# Side-chain swaps in a nanobody against an Emticicia DUF2383 protein

A tryptophan, set among methionines and other nonpolar residues on a helix, marks the site studied on this DUF2383 domain-containing protein from Emticicia. Acidic side chains lie nearby. All structures and changes in binding described here were computed, and none was measured.

Target sequence: METEKIARELNYLIIHNLDAQEAYIEAAGSTASKDMRDAMLSEAEKRGSFARELQREVKALGEEVAEDVSLAAMWKNVMQGIRGWFRKPTDVRLVEECRQGDDETIVAYDTVLQLGEKFMPSSIYNIIIKQRKEIGLTYQALIKYHEQQLAH

Starting nanobody: QVQLVESGGGLVQAGASLRLSCAASGSIDYTVRYIMGWYRQAPGKQRELVAAISSSGAKTNYADSVKGRFTISRDRAKNMVYLQMNSLKPEDTAVYYCNFYMNKKGEEYQSWGQGTQVTVSS

This is the structural model for those sequences.
């Protein structure tokens, strides 16, 4: 039955969005810029809504939804052995980390979309297309920010 | 539950490059986050974290001694994690180990590879 295969791909995208949400929340908490903080929090909310939208589709298929286990807590446990991991990153580095994660997210979306329109219901496929478009817009904005900082 | 096999080690001169690969097999649960990393252990020293990457790629980090020279990356389709090592120095000589870490509902799980030797001569 194809529902298990569909759910596995959706859960993969869910994890990418939850990780992105955490990254944007972390960036918002680390920057001194109010405008940057507000933009990062807005994006975090968007990624959370993408994850919830996909979770609803997994539930509608009758499949198990990906668990929301905190990446930050797991990361802290692994990083405790690295000297200096508590250093406050610059705004440029915070943006670059979000861009790197979104690059991986875009690859994940494109990989799932490459399975084709007949792999999953059209309604699910259209959800993924819309989410991919929104993520791509943010990705381009992050690239532009980085390029502007290098020009200074 | 997860088996790791490293490859790509060898003997090189200072300034050279090597690329380590870690092939993961077994039951990888895509509904759970996990972290993969590279550790190294030189003779007489403790094993130390070199680089780590989250399953989505959203987070990466490096030991200060390798920043700018080493790059960790992953390929989900092949279940591979890589460590590109550039500008190698004699102090990079060690056995390099791949590590898999996850936490599902408070239950931690780790798996280690057998290690691959990297030797950098002056």
């Amino acid at each position: 039955m194809e529902t298990e295969k569909i759910a596995r791909e959706l859960n993969y995208l869910i994890i990418h969005n939850l990780d992105a949400q955490e990254a944007y929340i972390e960036a918002a908490g680390s920057t001194a810029s109010k405008d940057m903080r507000d933009a990062m929090l807005s994006e975090a909310e968007k990624r959370g809504s993408f994850a919830r939208e996909l979770q609803r589709e997994v539930k509608a298929l009758g499949e198990e939804v990906a668990e929301d286990v905190s990446l930050a807590a797991m990361w802290k446990n692994v990083m405790q052995g690295i000297r200096g991991w508590f250093r406050k990153p610059t705004d440029v580095r915070l943006v670059e980390e979000c861009r790197q994660g979104d690059d991986e997210t875009i690859v994940a979306y494109d990989t799932v979309l490459q399975l084709g329109e007949k792999f999953m219901p059209s309604s699910i496929y259209n959800i993924i297309i819309k989410q991919r478009k929104e993520i791509g817009l943010t990705y381009q904005a992050l690239i532009k920010y980085h390029e502007q900082q290098l020009a200074h | 539950q997860v088996q790791l096999v490293e490859s790509g080690g060898g003997l090189v001169q200072a300034g050279a490059s090597l690329r380590l690969s870690c092939a993961a097999s077994g039951s990888i649960d895509y509904t759970v986050r996990y972290i993969m990393g590279w550790y190294r252990q030189a003779p007489g020293k403790q094993r130390e974290l070199v680089a780590a990457i989250s399953s989505s790629g959203a987070k990466t980090n490096y030991a200060d001694s390798v920043k700018g020279r080493f790059t960790i990356s992953r390929d989900r389709a092949k279940n591979m994690v890589y460590l590109q090592m550039n500008s190698l120095k004699p102090e990079d000589t060690a056995v390099y180990y791949c590590n898999f870490y996850m936490n599902k509902k408070g239950e931690e799980y780790q798996s280690w590879g057998q290690g691959t030797q990297v030797t950098v001569s002056s």

Numbering runs sequentially along each chain rather than by an antibody scheme. Swaps always refer to the nanobody, and each round was compared with the best design so far.

## Round 1: A52G/Y101W

Evaluation of A52G/Y101W suggested poorer binding. In CDR2, A52 had rested against the target's W75, which glycine hardly reached. In CDR3, W101 kept contact with the target's M74 and V78 but lacked tyrosine's hydrogen bond to N77. Either swap could have been responsible.

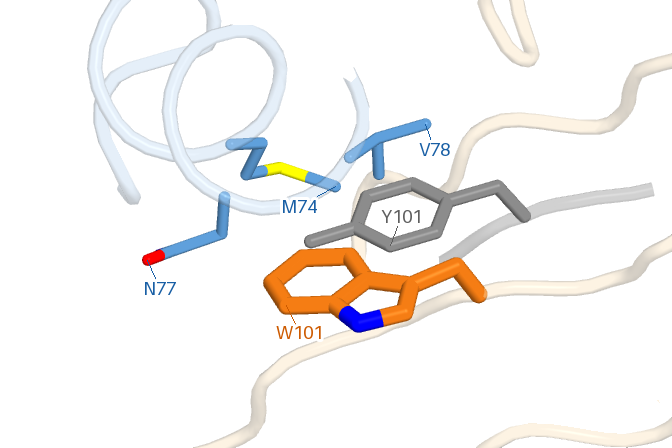
Y101W beside target M74, N77 and V78, with the old side chain gray, the new one orange and target residues blue. Here and below, any dashes link polar atoms that lie close in one sampled model; the text counts only contacts that most of the models share.

## Round 2: R33M/N103T

Once R33M/N103T was made, the predicted interaction was severely undermined, and no reliable complex emerged. R33 in CDR1 had lain against the target's I15, L18, L71 and M74, formed salt bridges with D19, E22 and D68, and hydrogen-bonded to the V69 backbone. Methionine cannot supply those polar interactions, although replacing CDR3's N103, which touched target M74, may also have mattered.

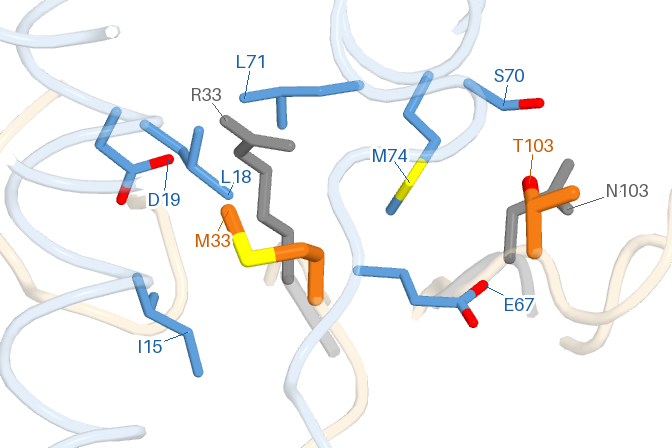
R33M/N103T with target I15, L18, D19, L71 and M74.

## Round 3: A52L/G57D

Predicted binding by the A52L/G57D variant fell far behind, and its placement was uncertain. Leucine may have crowded the target's W75, where alanine had fitted. Alternatively, aspartate in CDR2 may have been repelled by the target's E104, which G57 had grazed.

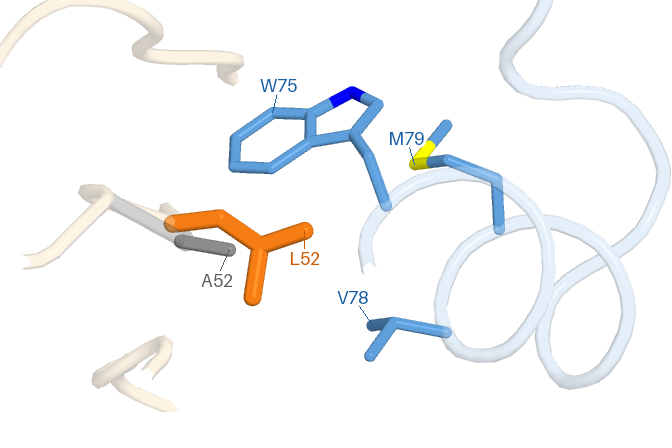
A52L with target W75, V78 and M79.

## Round 4: I35F/K59F

On assessment, I35F/K59F seemed to hurt predicted binding. F35 in CDR1 met the same target residues as isoleucine: L71, M74, W75 and V78. F59 in CDR2 lay against the target's D19, E22, A23 and L71, giving up lysine's W75 contact and E26 salt bridge. A nonpolar ring plausibly suited these acids poorly, but its effect was not isolated.

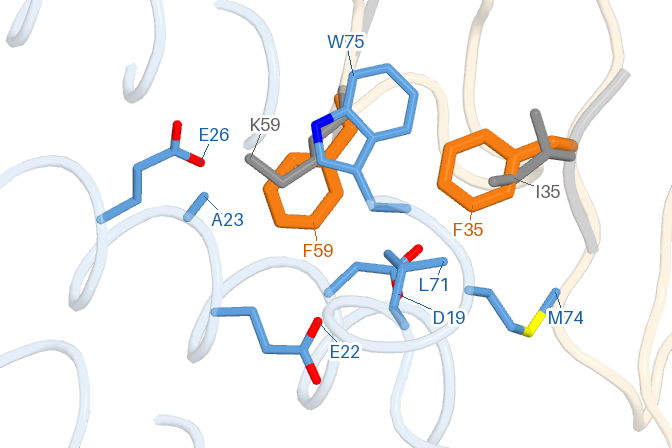
I35F/K59F with target D19, E22, E26, L71, M74 and W75.

## Round 5: T31I/Y101R

Modelling T31I/Y101R suggested much poorer binding and yielded no dependable arrangement. T31 in CDR1 had touched the target's A66 and made a backbone-to-backbone hydrogen bond with E67. Isoleucine added bulk beside that loop, while arginine replaced a ring with a charge next to the target's nonpolar M74 and V78. Either could have been disruptive.

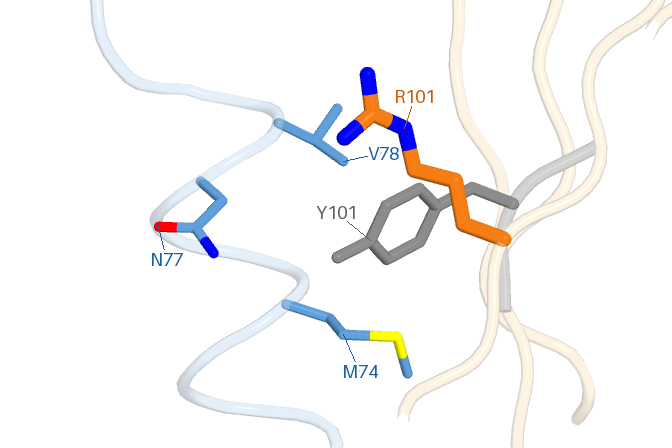
Y101R with target M74, N77 and V78.

## Round 6: S56D/M102I

With S56D/M102I in place, the modelled interaction was greatly weakened, leaving no credible docking. S56 in CDR2 had touched the target's H16 and hydrogen-bonded to D19, so aspartate would have brought like charges together. M102 in CDR3 had only brushed target M74, though a contribution from that swap could not be excluded.

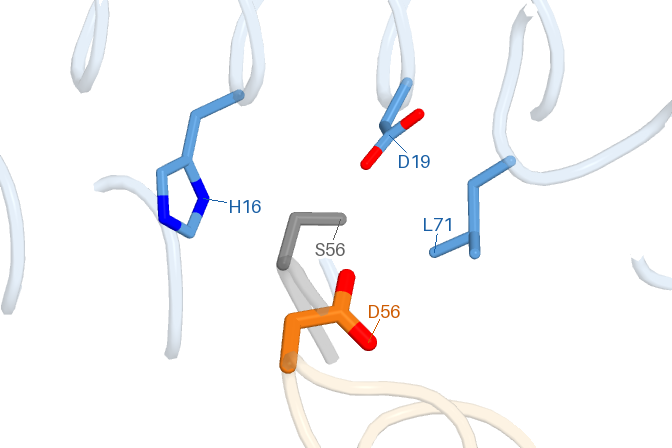
S56D with target H16, D19 and L71.

## Round 7: S56G

Expected binding by the S56G variant trailed the best design so far by a wide margin, with no trustworthy complex. This lone swap removed the hydroxyl facing the target's D19. Both the missing hydrogen bond and a more flexible CDR2 were plausible causes.

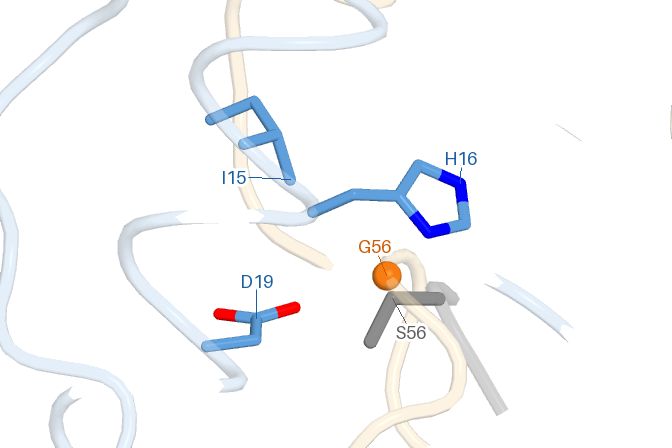
S56G with target I15, H16 and D19.

## Round 8: I35R

In the calculations, I35R appeared to hurt binding. Arginine retained the target's M74 and W75 but lost L71 and V78, and framework L49 and N61 parted from target I82 and M79. New CDR2 hydrogen bonds evidently did not compensate, suggesting that this nonpolar patch was a poor home for a charge.

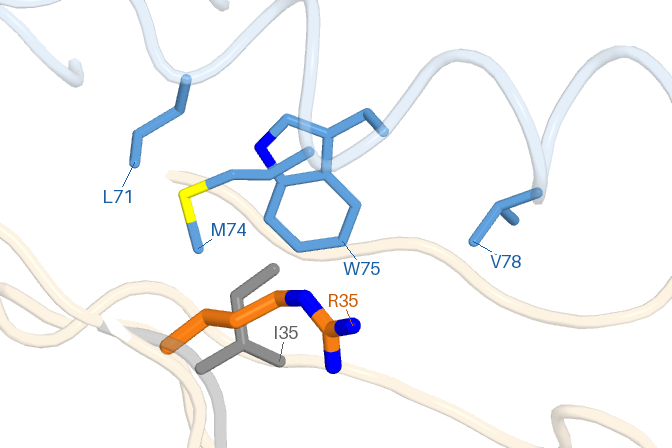
I35R with target L71, M74, W75 and V78.

## Round 9: I53M

Evaluation of I53M suggested essentially unchanged binding. Isoleucine in CDR2 had scarcely met the target's W75, whereas methionine reached target E104. That gain came with the loss of R33's salt bridge to target E22 and I35's contact with target L71. The swap was not retained.

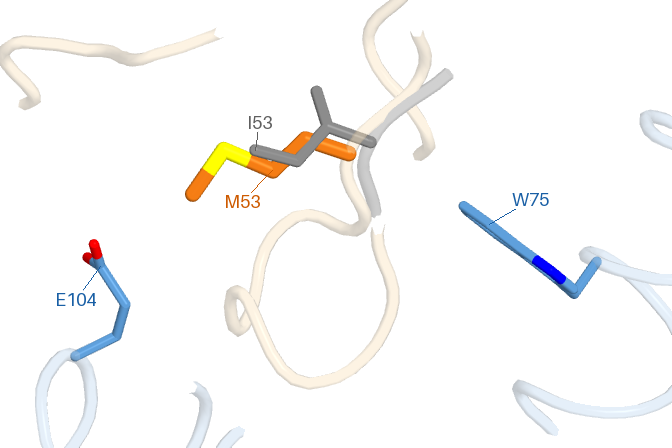
I53M with target W75 and E104.

## Round 10: S56H/K59W

Once S56H/K59W was introduced, the predicted interaction was weakened. H56 touched the target's D19 and L71 without serine's hydrogen bond. W59 spread over the target's A23, L71, A72 and W75 but could not form the E26 salt bridge. Broader nonpolar contact apparently failed to offset the polar losses, whose separate costs remained unknown.

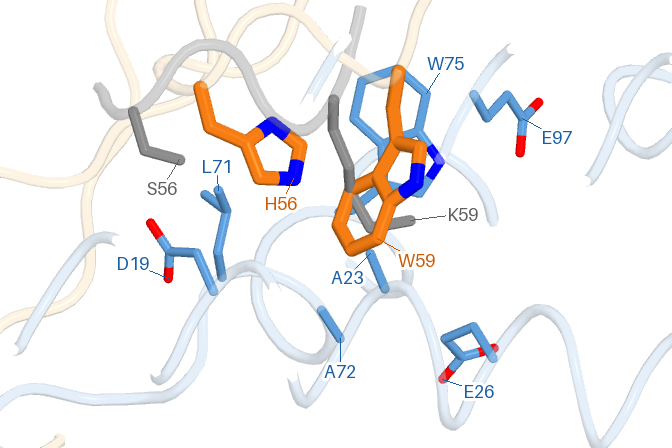
S56H/K59W with target D19, A23, E26, L71, A72 and W75.

## Round 11: Y101F

Computed binding by the Y101F variant resembled that of the best design so far. Phenylalanine stayed against the target's M74 and V78 without hydrogen-bonding to N77. The hydroxyl therefore seemed dispensable, which also made that lost bond an unlikely sole explanation for round 1. Tyrosine was kept.

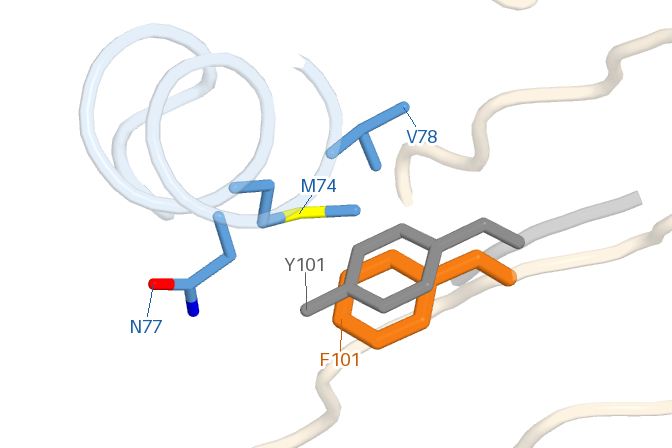
Y101F with target M74, N77 and V78.

## Round 12: R33I/I53W

When modelled, R33I/I53W seemed to hurt binding badly, and the nanobody found no convincing position. Isoleucine could not reproduce R33's salt bridges to the target's acids. Tryptophan also added considerable bulk where I53 had only skimmed target W75, so the loss could not be assigned to one swap.

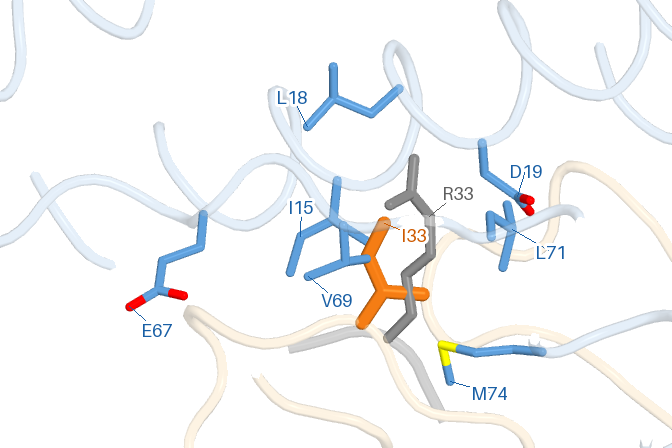
R33I with target I15, L18, D19, V69, L71 and M74.

## Round 13: D29S/E108L

Evaluation of D29S/E108L suggested better binding, and both swaps were carried forward. D29 in CDR1 had made no stable contact, while serine lightly touched the target's E64 and nearby T31 gained target V65. In CDR3, L108 gave up glutamate's hydrogen bond to target N77 and only grazed it. Removing negative charge near the target's acidic loop may have helped, but the contacts did not show which swap was responsible.

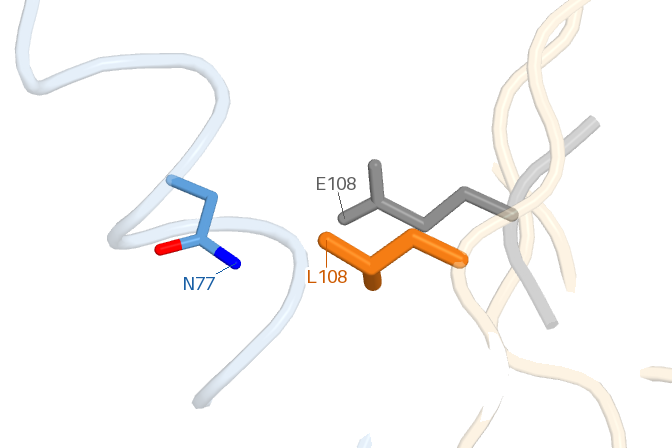
E108L with target N77.

## Round 14: S29A

Once S29A was made in this new background, the computed interaction was weakened. Alanine had no lasting target contact, and T31 lost its hold on the target's E64, V65 and A66. Since alanine is also uncharged, charge alone could not explain this position. The serine hydroxyl may have helped seat CDR1, and S29 stayed.

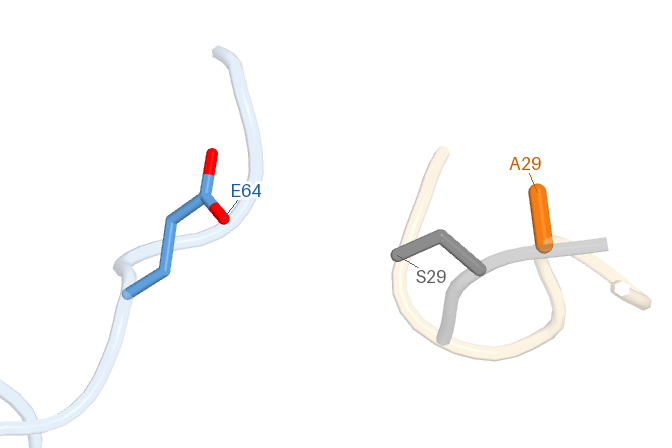
S29A with target E64.

## Round 15: R33F

Predicted binding by the R33F variant lay far below that of the best design so far. Phenylalanine touched the target's I15, D19, L71 and M74, but the salt bridges and the hydrogen bond to the V69 backbone disappeared. This isolated swap implied that packing could not replace arginine's charged tip, consistent with the earlier paired swaps.

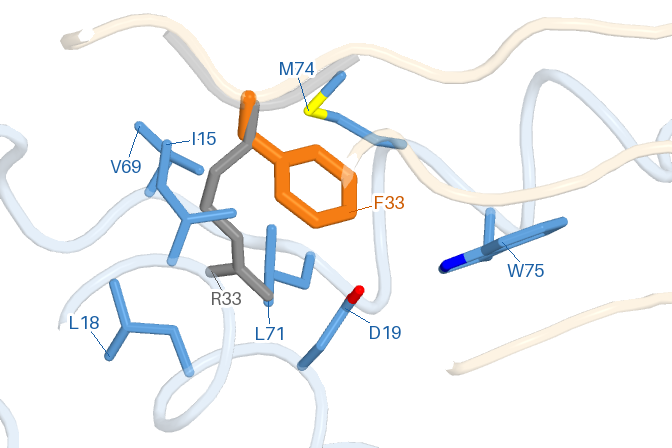
R33F with target I15, L18, D19, V69, L71 and M74.

## Round 16: I35W/A58Q

In the model, I35W/A58Q appeared very damaging to binding, and no reliable complex formed. Tryptophan may have been too large for I35's place against the target's M74 and W75. Glutamine might equally have crowded the target's D19, G101 and E104, which A58 in CDR2 had just reached.

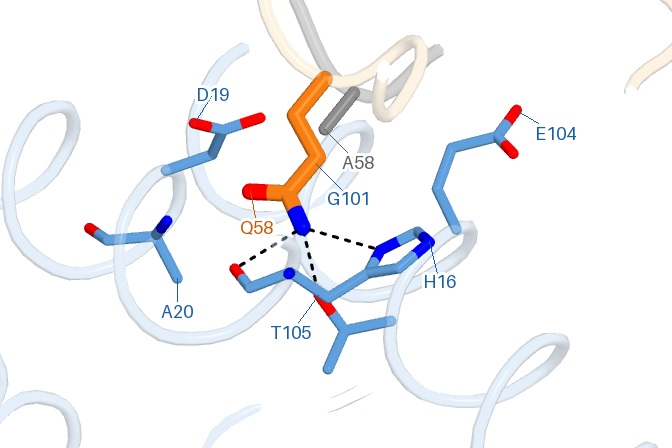
A58Q with target H16, D19, G101, E104 and T105.

## Round 17: R33I/N103I

Modelling R33I/N103I suggested far poorer binding, with the nanobody's placement unresolved. The pair removed arginine's polar interactions and put a branched nonpolar residue where N103 had met the target's M74. The result matched every other replacement of R33 and so revealed little about position 103.

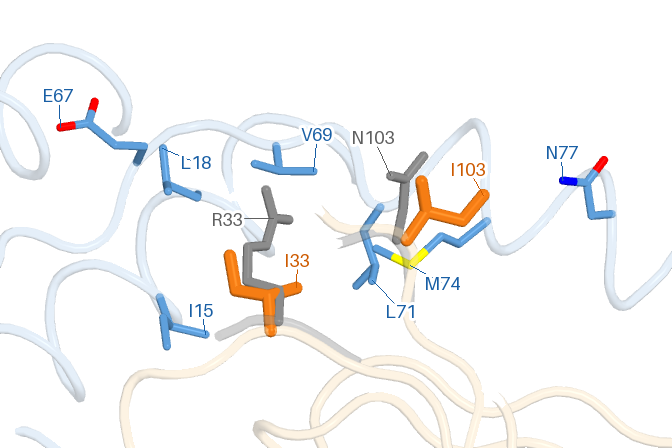
R33I/N103I laid onto the earlier design's pose, with target I15, L18, V69, L71 and M74.

## Round 18: K59R

With K59R in place, the predicted interaction was strengthened, and the swap was kept. Arginine preserved lysine's salt bridge to the target's E26 and contact with W75 while also reaching D19 and A23. Nearby, S54 gained a hydrogen bond to target D19, and the S56 backbone gained one to target Y12. The broader charged group may have settled CDR2 while preserving the charge that both aromatic replacements lacked.

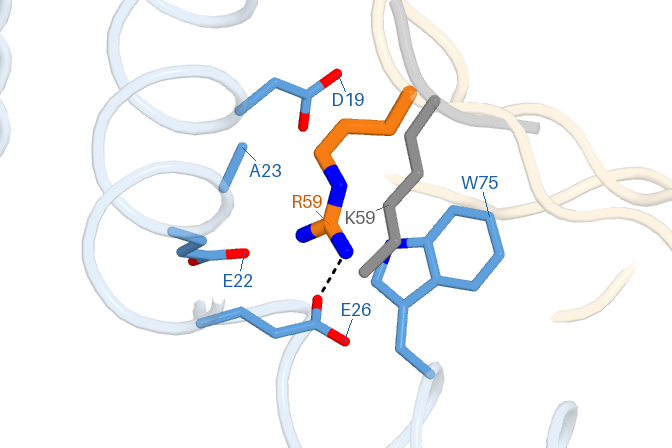
K59R with target D19, E22, A23, E26 and W75.

## The final design and the target's preferences

The best design carried D29S/K59R/E108L. It was predicted to bind far better than the starting nanobody, with a confidently modelled interface.

Final sequence: QVQLVESGGGLVQAGASLRLSCAASGSISYTVRYIMGWYRQAPGKQRELVAAISSSGARTNYADSVKGRFTISRDRAKNMVYLQMNSLKPEDTAVYYCNFYMNKKGELYQSWGQGTQVTVSS

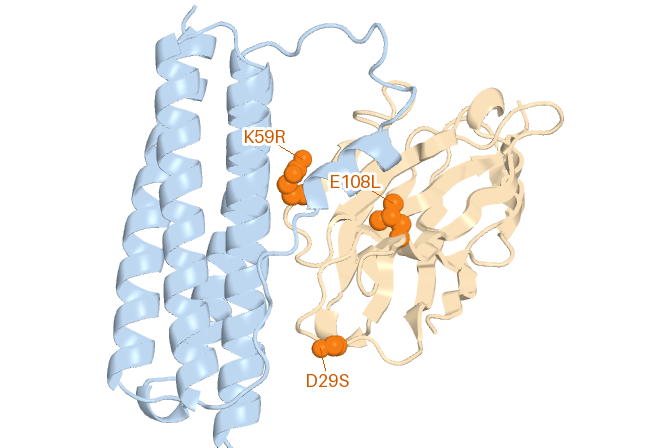
The final complex, with the target pale blue, the nanobody pale orange and side chains changed from the start as orange spheres.

The predictions favored positive side chains facing the target's acids: arginine at nanobody position 33 for D19 and E22, and arginine over lysine at 59 for E26. They also favored serine at 56 beside target D19 and at 29 near the target's E64 loop. Over the nonpolar patch of target M74, W75 and V78, the best design retained the nanobody's compact I35 and A52 and an aromatic ring at 101, where tyrosine and phenylalanine performed alike. Methionine was tolerated at 53, and leucine at 108 was tested only alongside D29S.

Single swaps in the models argued against a nonpolar ring at 33, a positive charge at 35, and loss of the hydroxyl at 29 or 56. Less certainly, paired swaps argued against aromatics at 59, extra bulk at 35, 52 or 58, and new acidic residues in CDR2.